# A nanobody against cyanobacterial peptidase C15

A tryptophan in a loop of peptidase C15, from Cyanophyceae, marks the site examined here, along with phenylalanines and several acidic residues. The sequence shown may be just one domain of the protein.

Target: MPKTLLLTSFQTWMPHQRSNASDDLLLEIGQQNPSPSWHVLRQLPVDFELAPQKAIAHVTQLQPDVVVCCGMAESRSRLSVESRAITESEILHSTLDLQRLTAELNYTEISDDAGRFVCNALYYAMLKHLRSHQPQSHGLFVHVPILTDENRGAIVADFRVILQRLTA

Starting nanobody (VHH): QVQLVESGGGLVQAEGSLRLSCLVSGDDIDMYSLGWYRQAPGKQREFVARILLDGNIIYADSVRGRFTISKDNSKKTLYLQMGSLQPEDTAVYYCRLIGYSNYWGQGTQVTVSS

Modelled complex:
């Protein structure tokens, strides 16, 4: 039985940004024979409170097996699968086996620092929500580098493998 | 040590105006979402207005069209221009920085008389 995924992306938040790499990635996935079990919630607001509220509302309604939140990382060159989210007082870890999830992927790495901005805030809120209200569901955060003509194929290919592994 | 100090509250007659200020010390404000909240006697604190990180502004329905939120990053100050005030706007008004860390001011009293 294939698992149900919810995929999320962010909208842009600075005037110089033409698009958000996380949303660009979800568009690419949608164009390349996506699984019918992959649901999307695109273009979350870049806001510390509105993004978690909207994502959690959808997770509550859909009851997915895995929620994969994606955000842009302008300074990174690979997909980063985030192992944890941090507040000033608490660290919450992913409940997925990230080594197995990312095995043999050349354009993907595991990160232990989701940053101190909206991406980390969403990830923390999601992990906390799932632990308390949907403990059989897993949360994951994926940071997406800027997609270029040179890296797009490899990044999209790695992300599809991640999604397929999560769906199995 | 981030501190938020509100000012500009007071007693005003119905249909009057007030301008609240929130001076921030100890950090810059450009990487926070910035908000005004209020708490009337015997009620829970409620959202009034917020400037999002992308510059978009949201208002509670009860104040839309009457209140204007703004900021000045160089002065590290958040503002709330309140117009067409009604007795039901009477509350303690708090400014808030919303980010990795969250900070609240001490509040300033606004009292609207009929």
């Amino acid at each position: 039985m294939p698992k149900t995924l919810l995929l999320t992306s962010f909208q842009t938040w600075m005037p110089h940004q033409r698009s958000n790499a996380s949303d660009d990635l979800l568009l690419e996935i949608g164009q390349q024979n996506p699984s019918p079990s992959w649901h999307v919630l695109r273009q979350l607001p870049v806001d510390f409170e509105l993004a978690p509220q909207k994502a959690i509302a959808h997770v509550t309604q859909l009851q997915p097996d895995v929620v994969v939140c994606c955000g842009m990382a302008e300074s990174r060159s690979r997909l980063s699968v985030e192992s944890r989210a941090i507040t000033e007082s608490e660290i919450l870890h992913s409940t997925l086996d990230l080594q197995r999830l990312t095995a043999e992927l050349n354009y993907t790495e595991i990160s232990d620092d989701a940053g101190r901005f909206v991406c980390n805030a969403l990830y923390y809120a999601m992990l906390k929500h799932l632990r308390s209200h949907q403990p059989q569901s897993h949360g994951l955060f994926v940071h997406v580098p800027i997609l270029t003509d040179e890296n797009r194929g490899a990044i999209v290919a790695d992300f599809r493998v991640i999604l397929q592994r999560l769906t199995a | 040590q981030v501190q938020l100090v509100e000012s500009g509250g007071g007693l005003v007659q119905a249909e009057g105006s007030l301008r609240l200020s929130c001076l921030v010390s100890g950090d810059d404000i450009d990487m926070y979402s910035l908000g005004w909240y209020r708490q009337a006697p015997g009620k829970q604190r409620e959202f009034v207005a917020r400037i999002l990180l992308d510059g978009n502004i949201i208002y509670a329905d009860s104040v839309r069209g009457r209140f204007t939120i703004s900021k000045d990053n160089s002065k590290k100050t958040l503002y709330l221009q309140m117009g067409s005030l009604q007795p039901e706007d009477t509350a303690v008004y708090y400014c808030r920085l919303i980010g990795y860390s969250n900070y609240w001011g001490q509040g300033t009293q606004v009292t609207v008389s009929s």

Numbering runs sequentially along each chain, without an antibody scheme. All structures and binding effects are computed, and would need experiments to confirm them.

At the start, the binder's Arg50 forms salt bridges with the target's Asp47 and Glu49, Arg96 also pairs with Glu49, and Ser33 hydrogen-bonds to Asp47. CDR2 lies against target residues including Trp13, Val46, Phe48 and Phe117, while CDR3 reaches Thr87, Glu88 and Arg116. Each candidate is compared with the parent, the best design so far. Substitutions are always in the binder.

## I98K

In this binder, I98K leaves predicted binding about the same. Ile98 in CDR3 rests against the target's Glu49. Lysine could in principle pair with that acid, but it lies against Phe48 instead, with no salt bridge. The parent keeps isoleucine.

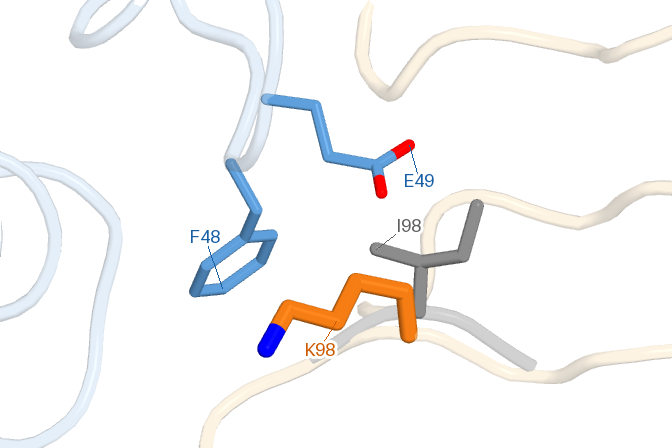
I98K beside the target's Phe48 and Glu49, with the old side chain gray, the new one orange and target residues blue. These views use one predicted model apiece and draw its polar contacts as dashes; the text follows the consensus of the predictions, so the two can differ.

## I98L

In the I98L variant, the modelled hold on the target is weaker. The parent's Ile98 touches Glu49, but the leucine variant cannot be placed reliably. These side chains are isomers, so shape may matter, though no contacts are available to show how. The substitution is dropped.

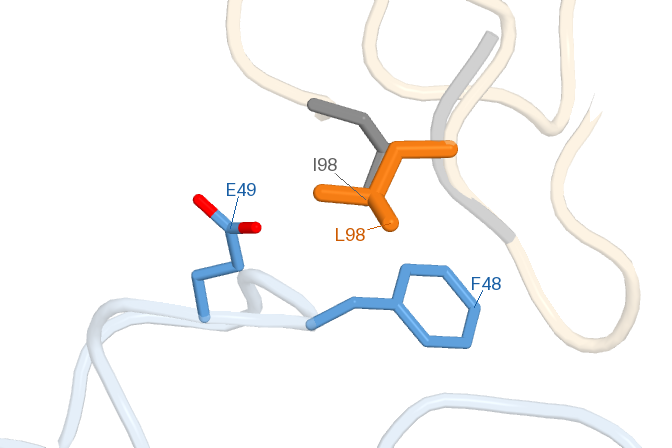
I98L with the target's Phe48 and Glu49.

## R50V/Y100Q

Carrying R50V/Y100Q, the binder is predicted to underperform the parent, and its position on the target is uncertain. Valine cannot make the salt bridges from CDR2's Arg50 to the target's Asp47 and Glu49. Glutamine replaces CDR3's Tyr100, which touches the target's Thr87, Glu88 and Arg116. This candidate cannot separate the effects, and neither substitution is kept.

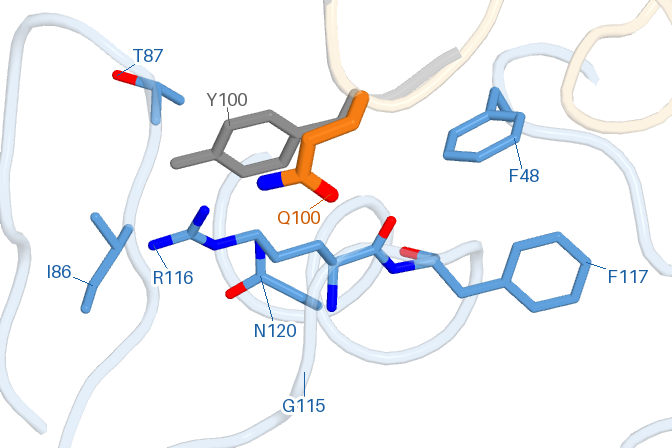
Y100Q laid onto the parent's pose, near target residues including Phe48, Thr87 and Arg116.

## L53I

What L53I does to computed binding is strengthen it. Leu53 in CDR2 sits against the target's Val46, Phe48 and Phe117. Isoleucine keeps these contacts and adds Trp13, suggesting that branching closer to the backbone suits this hydrophobic patch. This candidate becomes the parent.

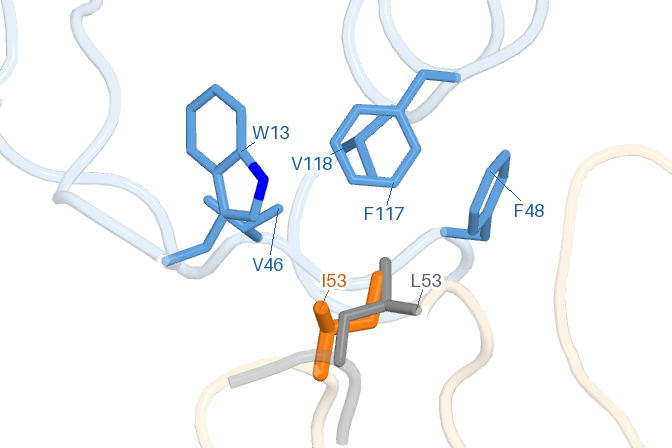
L53I among the target's Trp13, Val46, Phe48 and Phe117.

## G99H

G99H reduces predicted binding. Gly99 in CDR3 only grazes the target's Phe48, whereas histidine rests against it. The binder's Tyr100 gains the target's Ala121 but loses its hydrogen bond to the Thr87 backbone. The binder's Leu52 and Ile53 also lose Leu50 and Phe48, respectively. These losses may outweigh the gains, and glycine stays.

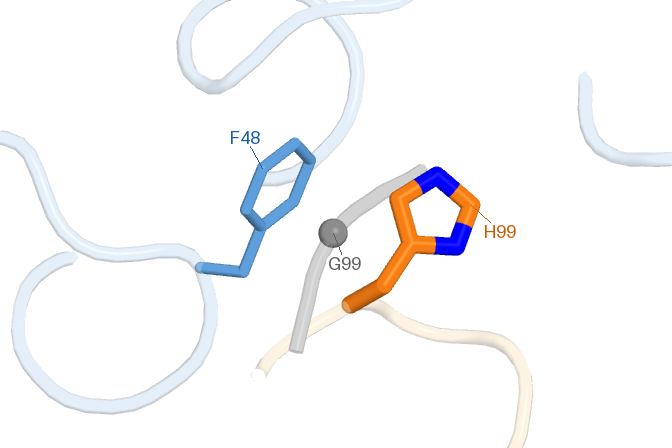
G99H next to the target's Phe48.

## D54S

With D54S, the binder's hold is expected to be stronger. Asp54 in CDR2 touches the target's Trp13 and hydrogen-bonds to Gln11; serine keeps only the Trp13 contact. The binder's Arg50 picks up the target's Leu50 as Leu52 loses it, while Ile53 loses Val46 and Tyr100 its bond to the Thr87 backbone.

The contacts do not explain the gain, though shedding a negative charge may help at an acidic site. Ser54 is carried forward.

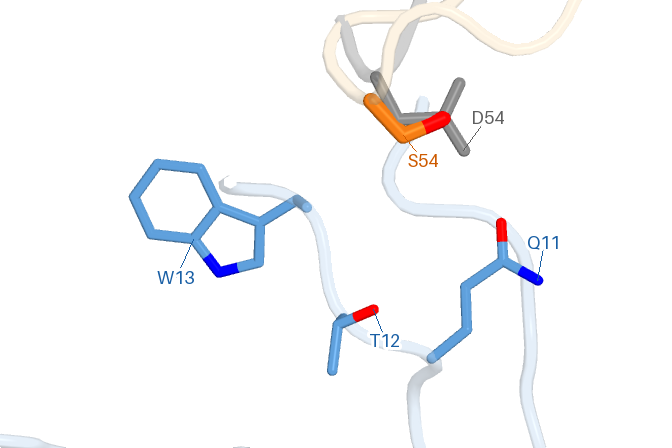
D54S with the target's Gln11, Thr12 and Trp13.

## R96K/N102A

The binder carrying R96K/N102A outperforms the parent in modelled binding. Both positions are in CDR3. Lys96 preserves the salt bridge to the target's Glu49, which Ala102 brushes where asparagine had no steady contact. The binder's Ile53 regains Val46, and its Tyr100 trades contact with Glu88 and Arg116 for a hydrogen bond to the Ile86 backbone. Neither substitution can be credited alone, and both enter the new parent.

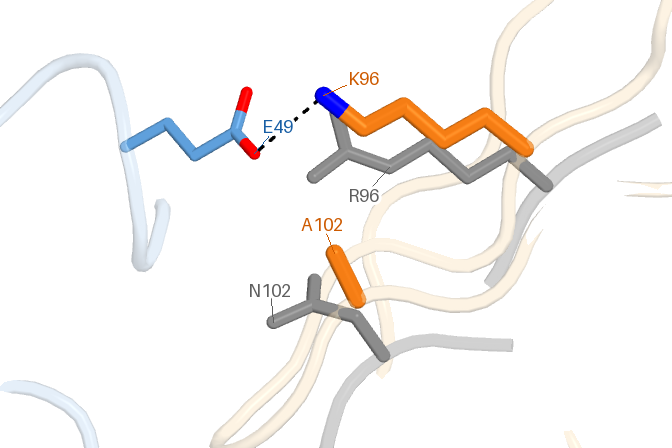
R96K/N102A near the target's Glu49.

## I98F

I98F weakens predicted binding sharply. Phenylalanine touches the target's Glu49 just as isoleucine does, but the binder's Tyr100 gives up its bond to the Ile86 backbone, bonds to the Phe117 backbone and meets Arg116 and Ala121. The ring may unsettle CDR3, although bulk alone would not explain the leucine result. Ile98 stays.

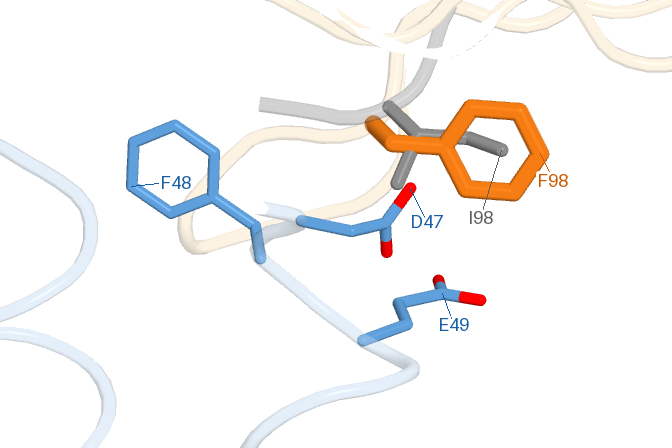
I98F beside the target's Asp47, Phe48 and Glu49.

## I53L

In this binder, I53L greatly reduces computed binding. Restored leucine keeps the target's Val46 and Phe117 but loses Trp13 and Phe48. The binder's Met31 now reaches Trp13, and its Tyr100 exchanges Phe48 for Arg116. Isoleucine is thus favored in both backgrounds, probably for its fit among the aromatic rings, and is retained.

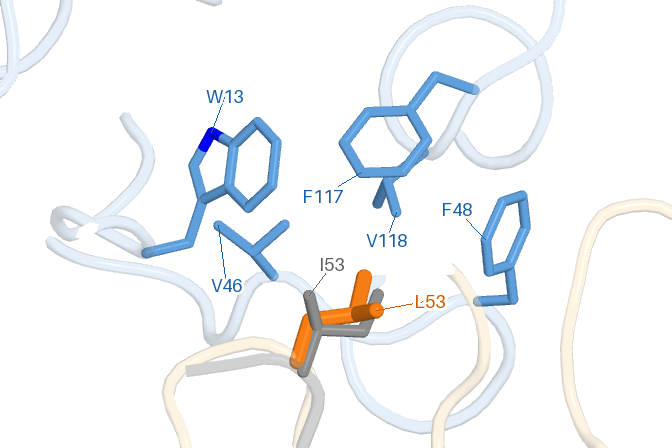
I53L among the target's Trp13, Val46, Phe48 and Phe117.

## I58L

In the I58L variant, the predicted hold is essentially unchanged. Either side chain at this CDR2 position only skims the target's Leu50, so its shape probably matters little. The parent stands.

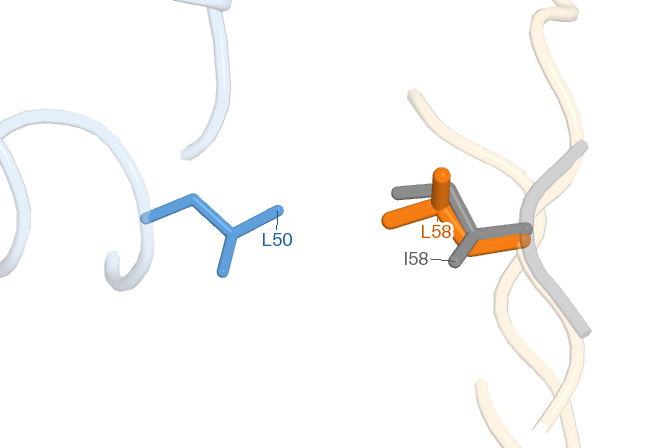
I58L near the target's Leu50.

## S33Y/K96R

With S33Y/K96R, modelled binding falls far below the parent's, and no dependable pose emerges. Ser33 in CDR1 hydrogen-bonds to the target's Asp47, and Lys96 pairs with Glu49. Arginine made that salt bridge in earlier designs, so the bulky tyrosine is the likelier cause, but it is not isolated here. Both are discarded.

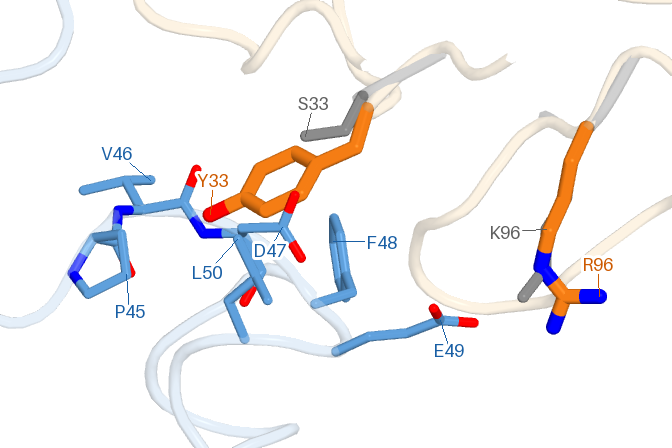
S33Y/K96R laid onto the parent's pose, with target residues including Asp47 and Glu49.

## R50I

What R50I does to predicted binding is weaken it severely, leaving the binding geometry unresolved. Arg50 bridges to the target's Asp47 and Glu49 and lies against Leu50. Isoleucine could suit the leucine but offers the acids no partner. This single substitution points to the importance of arginine, which stays.

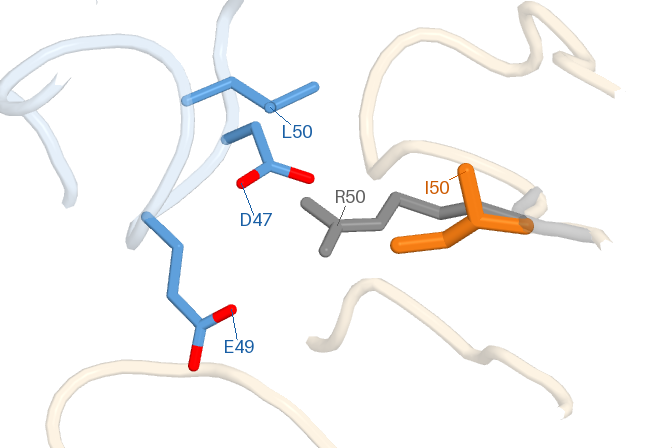
R50I laid onto the parent's pose, facing the target's Asp47, Glu49 and Leu50.

## S33K

S33K is computed to reduce binding greatly, and the variant has no trustworthy placement. Lysine's charge might seem a match for the target's Asp47, but serine already reaches that acid with a short hydroxyl-bearing side chain. Together with the tyrosine variant, this suggests there is little room. Ser33 is kept.

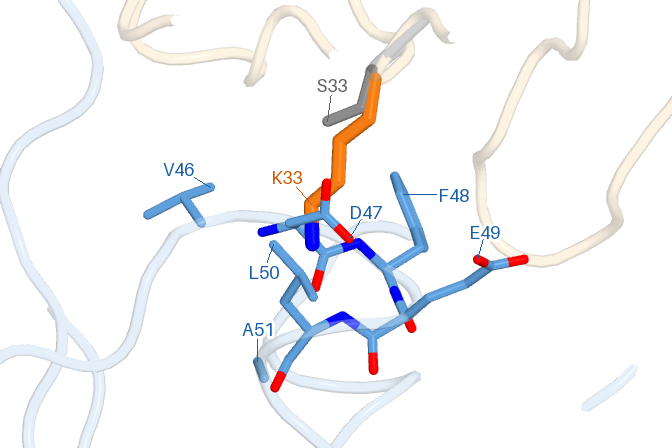
S33K laid onto the parent's pose, near target residues including Val46, Asp47 and Glu49.

## Y100G

In the Y100G variant, the expected hold is about the same. Tyr100 rests on the target's Phe48 and Thr87 and hydrogen-bonds to the Ile86 backbone, while glycine merely grazes Phe48. These tyrosine contacts apparently bring little net benefit, which also points toward position 50 in the earlier R50V/Y100Q result. The parent keeps tyrosine.

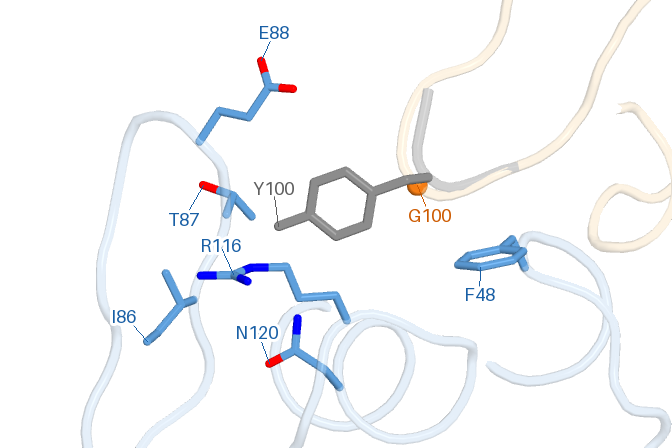
Y100G with target residues including Phe48, Ile86 and Thr87.

## R50E/S54W

Carrying R50E/S54W, the binder is predicted to fall far short of the parent, and its pose is uncertain. Glutamate puts a negative charge where arginine pairs with the target's Asp47 and Glu49, so repulsion is plausible. Tryptophan may also crowd the target's Trp13, which Ser54 touches. Their shares are unknown, and neither is adopted.

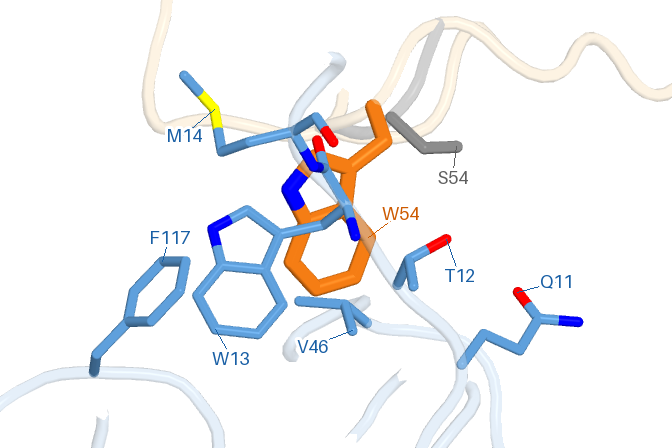
S54W laid onto the parent's pose, near target residues including Gln11, Trp13 and Phe117.

## G99Q

G99Q weakens modelled binding substantially. Glutamine makes fuller contact with the target's Phe48 than glycine does. The binder's Tyr100 shifts as it does with I98F, leaving the Ile86 backbone for that of Phe117 and touching Arg116 and Ala121. Since Tyr100 appears dispensable, this shift may be a symptom rather than the cause. Glycine remains.

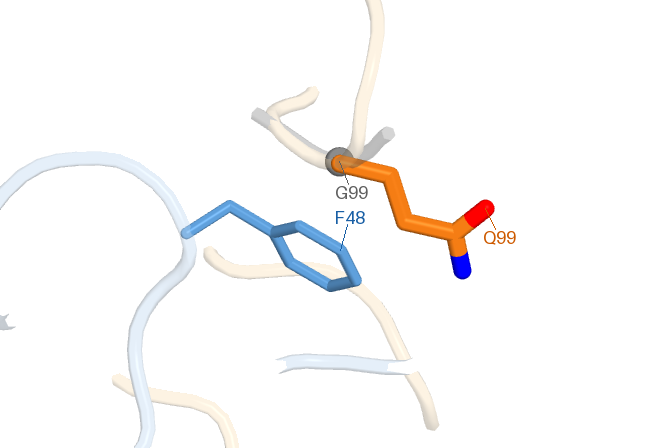
G99Q next to the target's Phe48.

## G99Y

In this binder, G99Y has little effect on predicted binding. Tyrosine also settles against the target's Phe48, and the binder's Tyr100 again loses its Ile86 bond, now bonding to the backbones of Arg116 and Ala121 and resting against the latter. Size alone therefore cannot explain the histidine and glutamine results, and the contacts give no clear answer. The parent is unchanged.

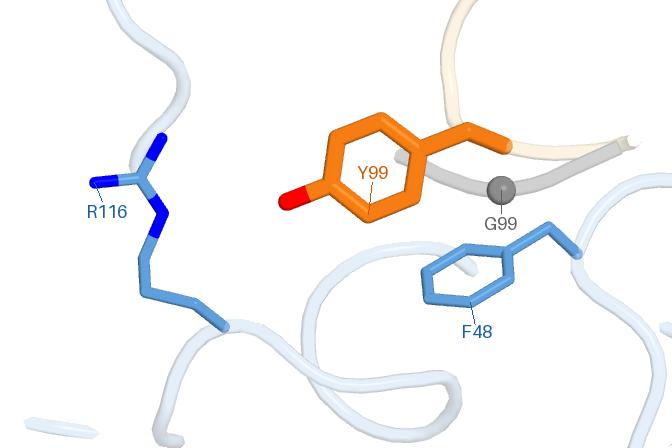
G99Y with the target's Phe48 and Arg116.

## The resulting design

The best design carries L53I/D54S/R96K/N102A. It is predicted to bind far better than the starting nanobody, and its interface is modelled with confidence.

Final sequence: QVQLVESGGGLVQAEGSLRLSCLVSGDDIDMYSLGWYRQAPGKQREFVARILISGNIIYADSVRGRFTISKDNSKKTLYLQMGSLQPEDTAVYYCKLIGYSAYWGQGTQVTVSS

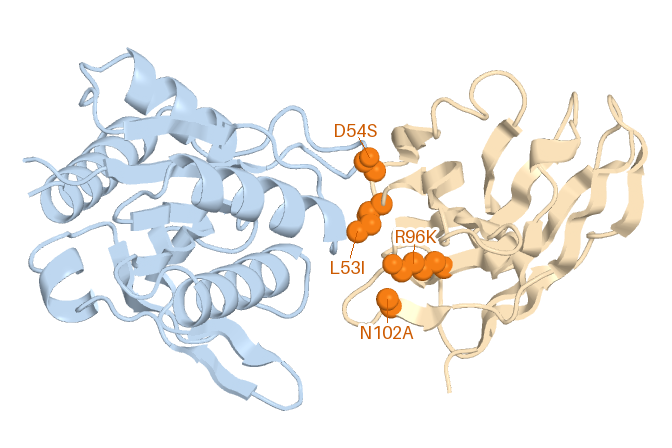
The whole final complex, with the target pale blue, the binder pale orange and side chains that differ from the start as orange spheres.

## What this target wants from a binder

The predictions favor well-placed partners for the target's Asp47 and Glu49: arginine at binder position 50, a small hydrogen-bonding serine at 33 and a positive side chain at 96. Lysine is preferred there, though only in combination with Ala102. The binder's Leu52 and Ile98 lie against these same acids.

For the hydrophobic patch of Trp13, Val46, Phe48 and Phe117, they favor isoleucine over leucine at binder position 53, flanked by Met31 against Phe117 and a small, neutral Ser54 against Trp13. Position 58 tolerates leucine, and position 100 can lose its side chain at little computed cost.

The predictions argue against hydrophobic or acidic replacements for Arg50, large residues at 33, leucine or phenylalanine at 98, and histidine or glutamine at 99. Extra contact alone is a poor guide: every replacement tried for Gly99 touches the target's Phe48 more fully, yet none improves predicted binding.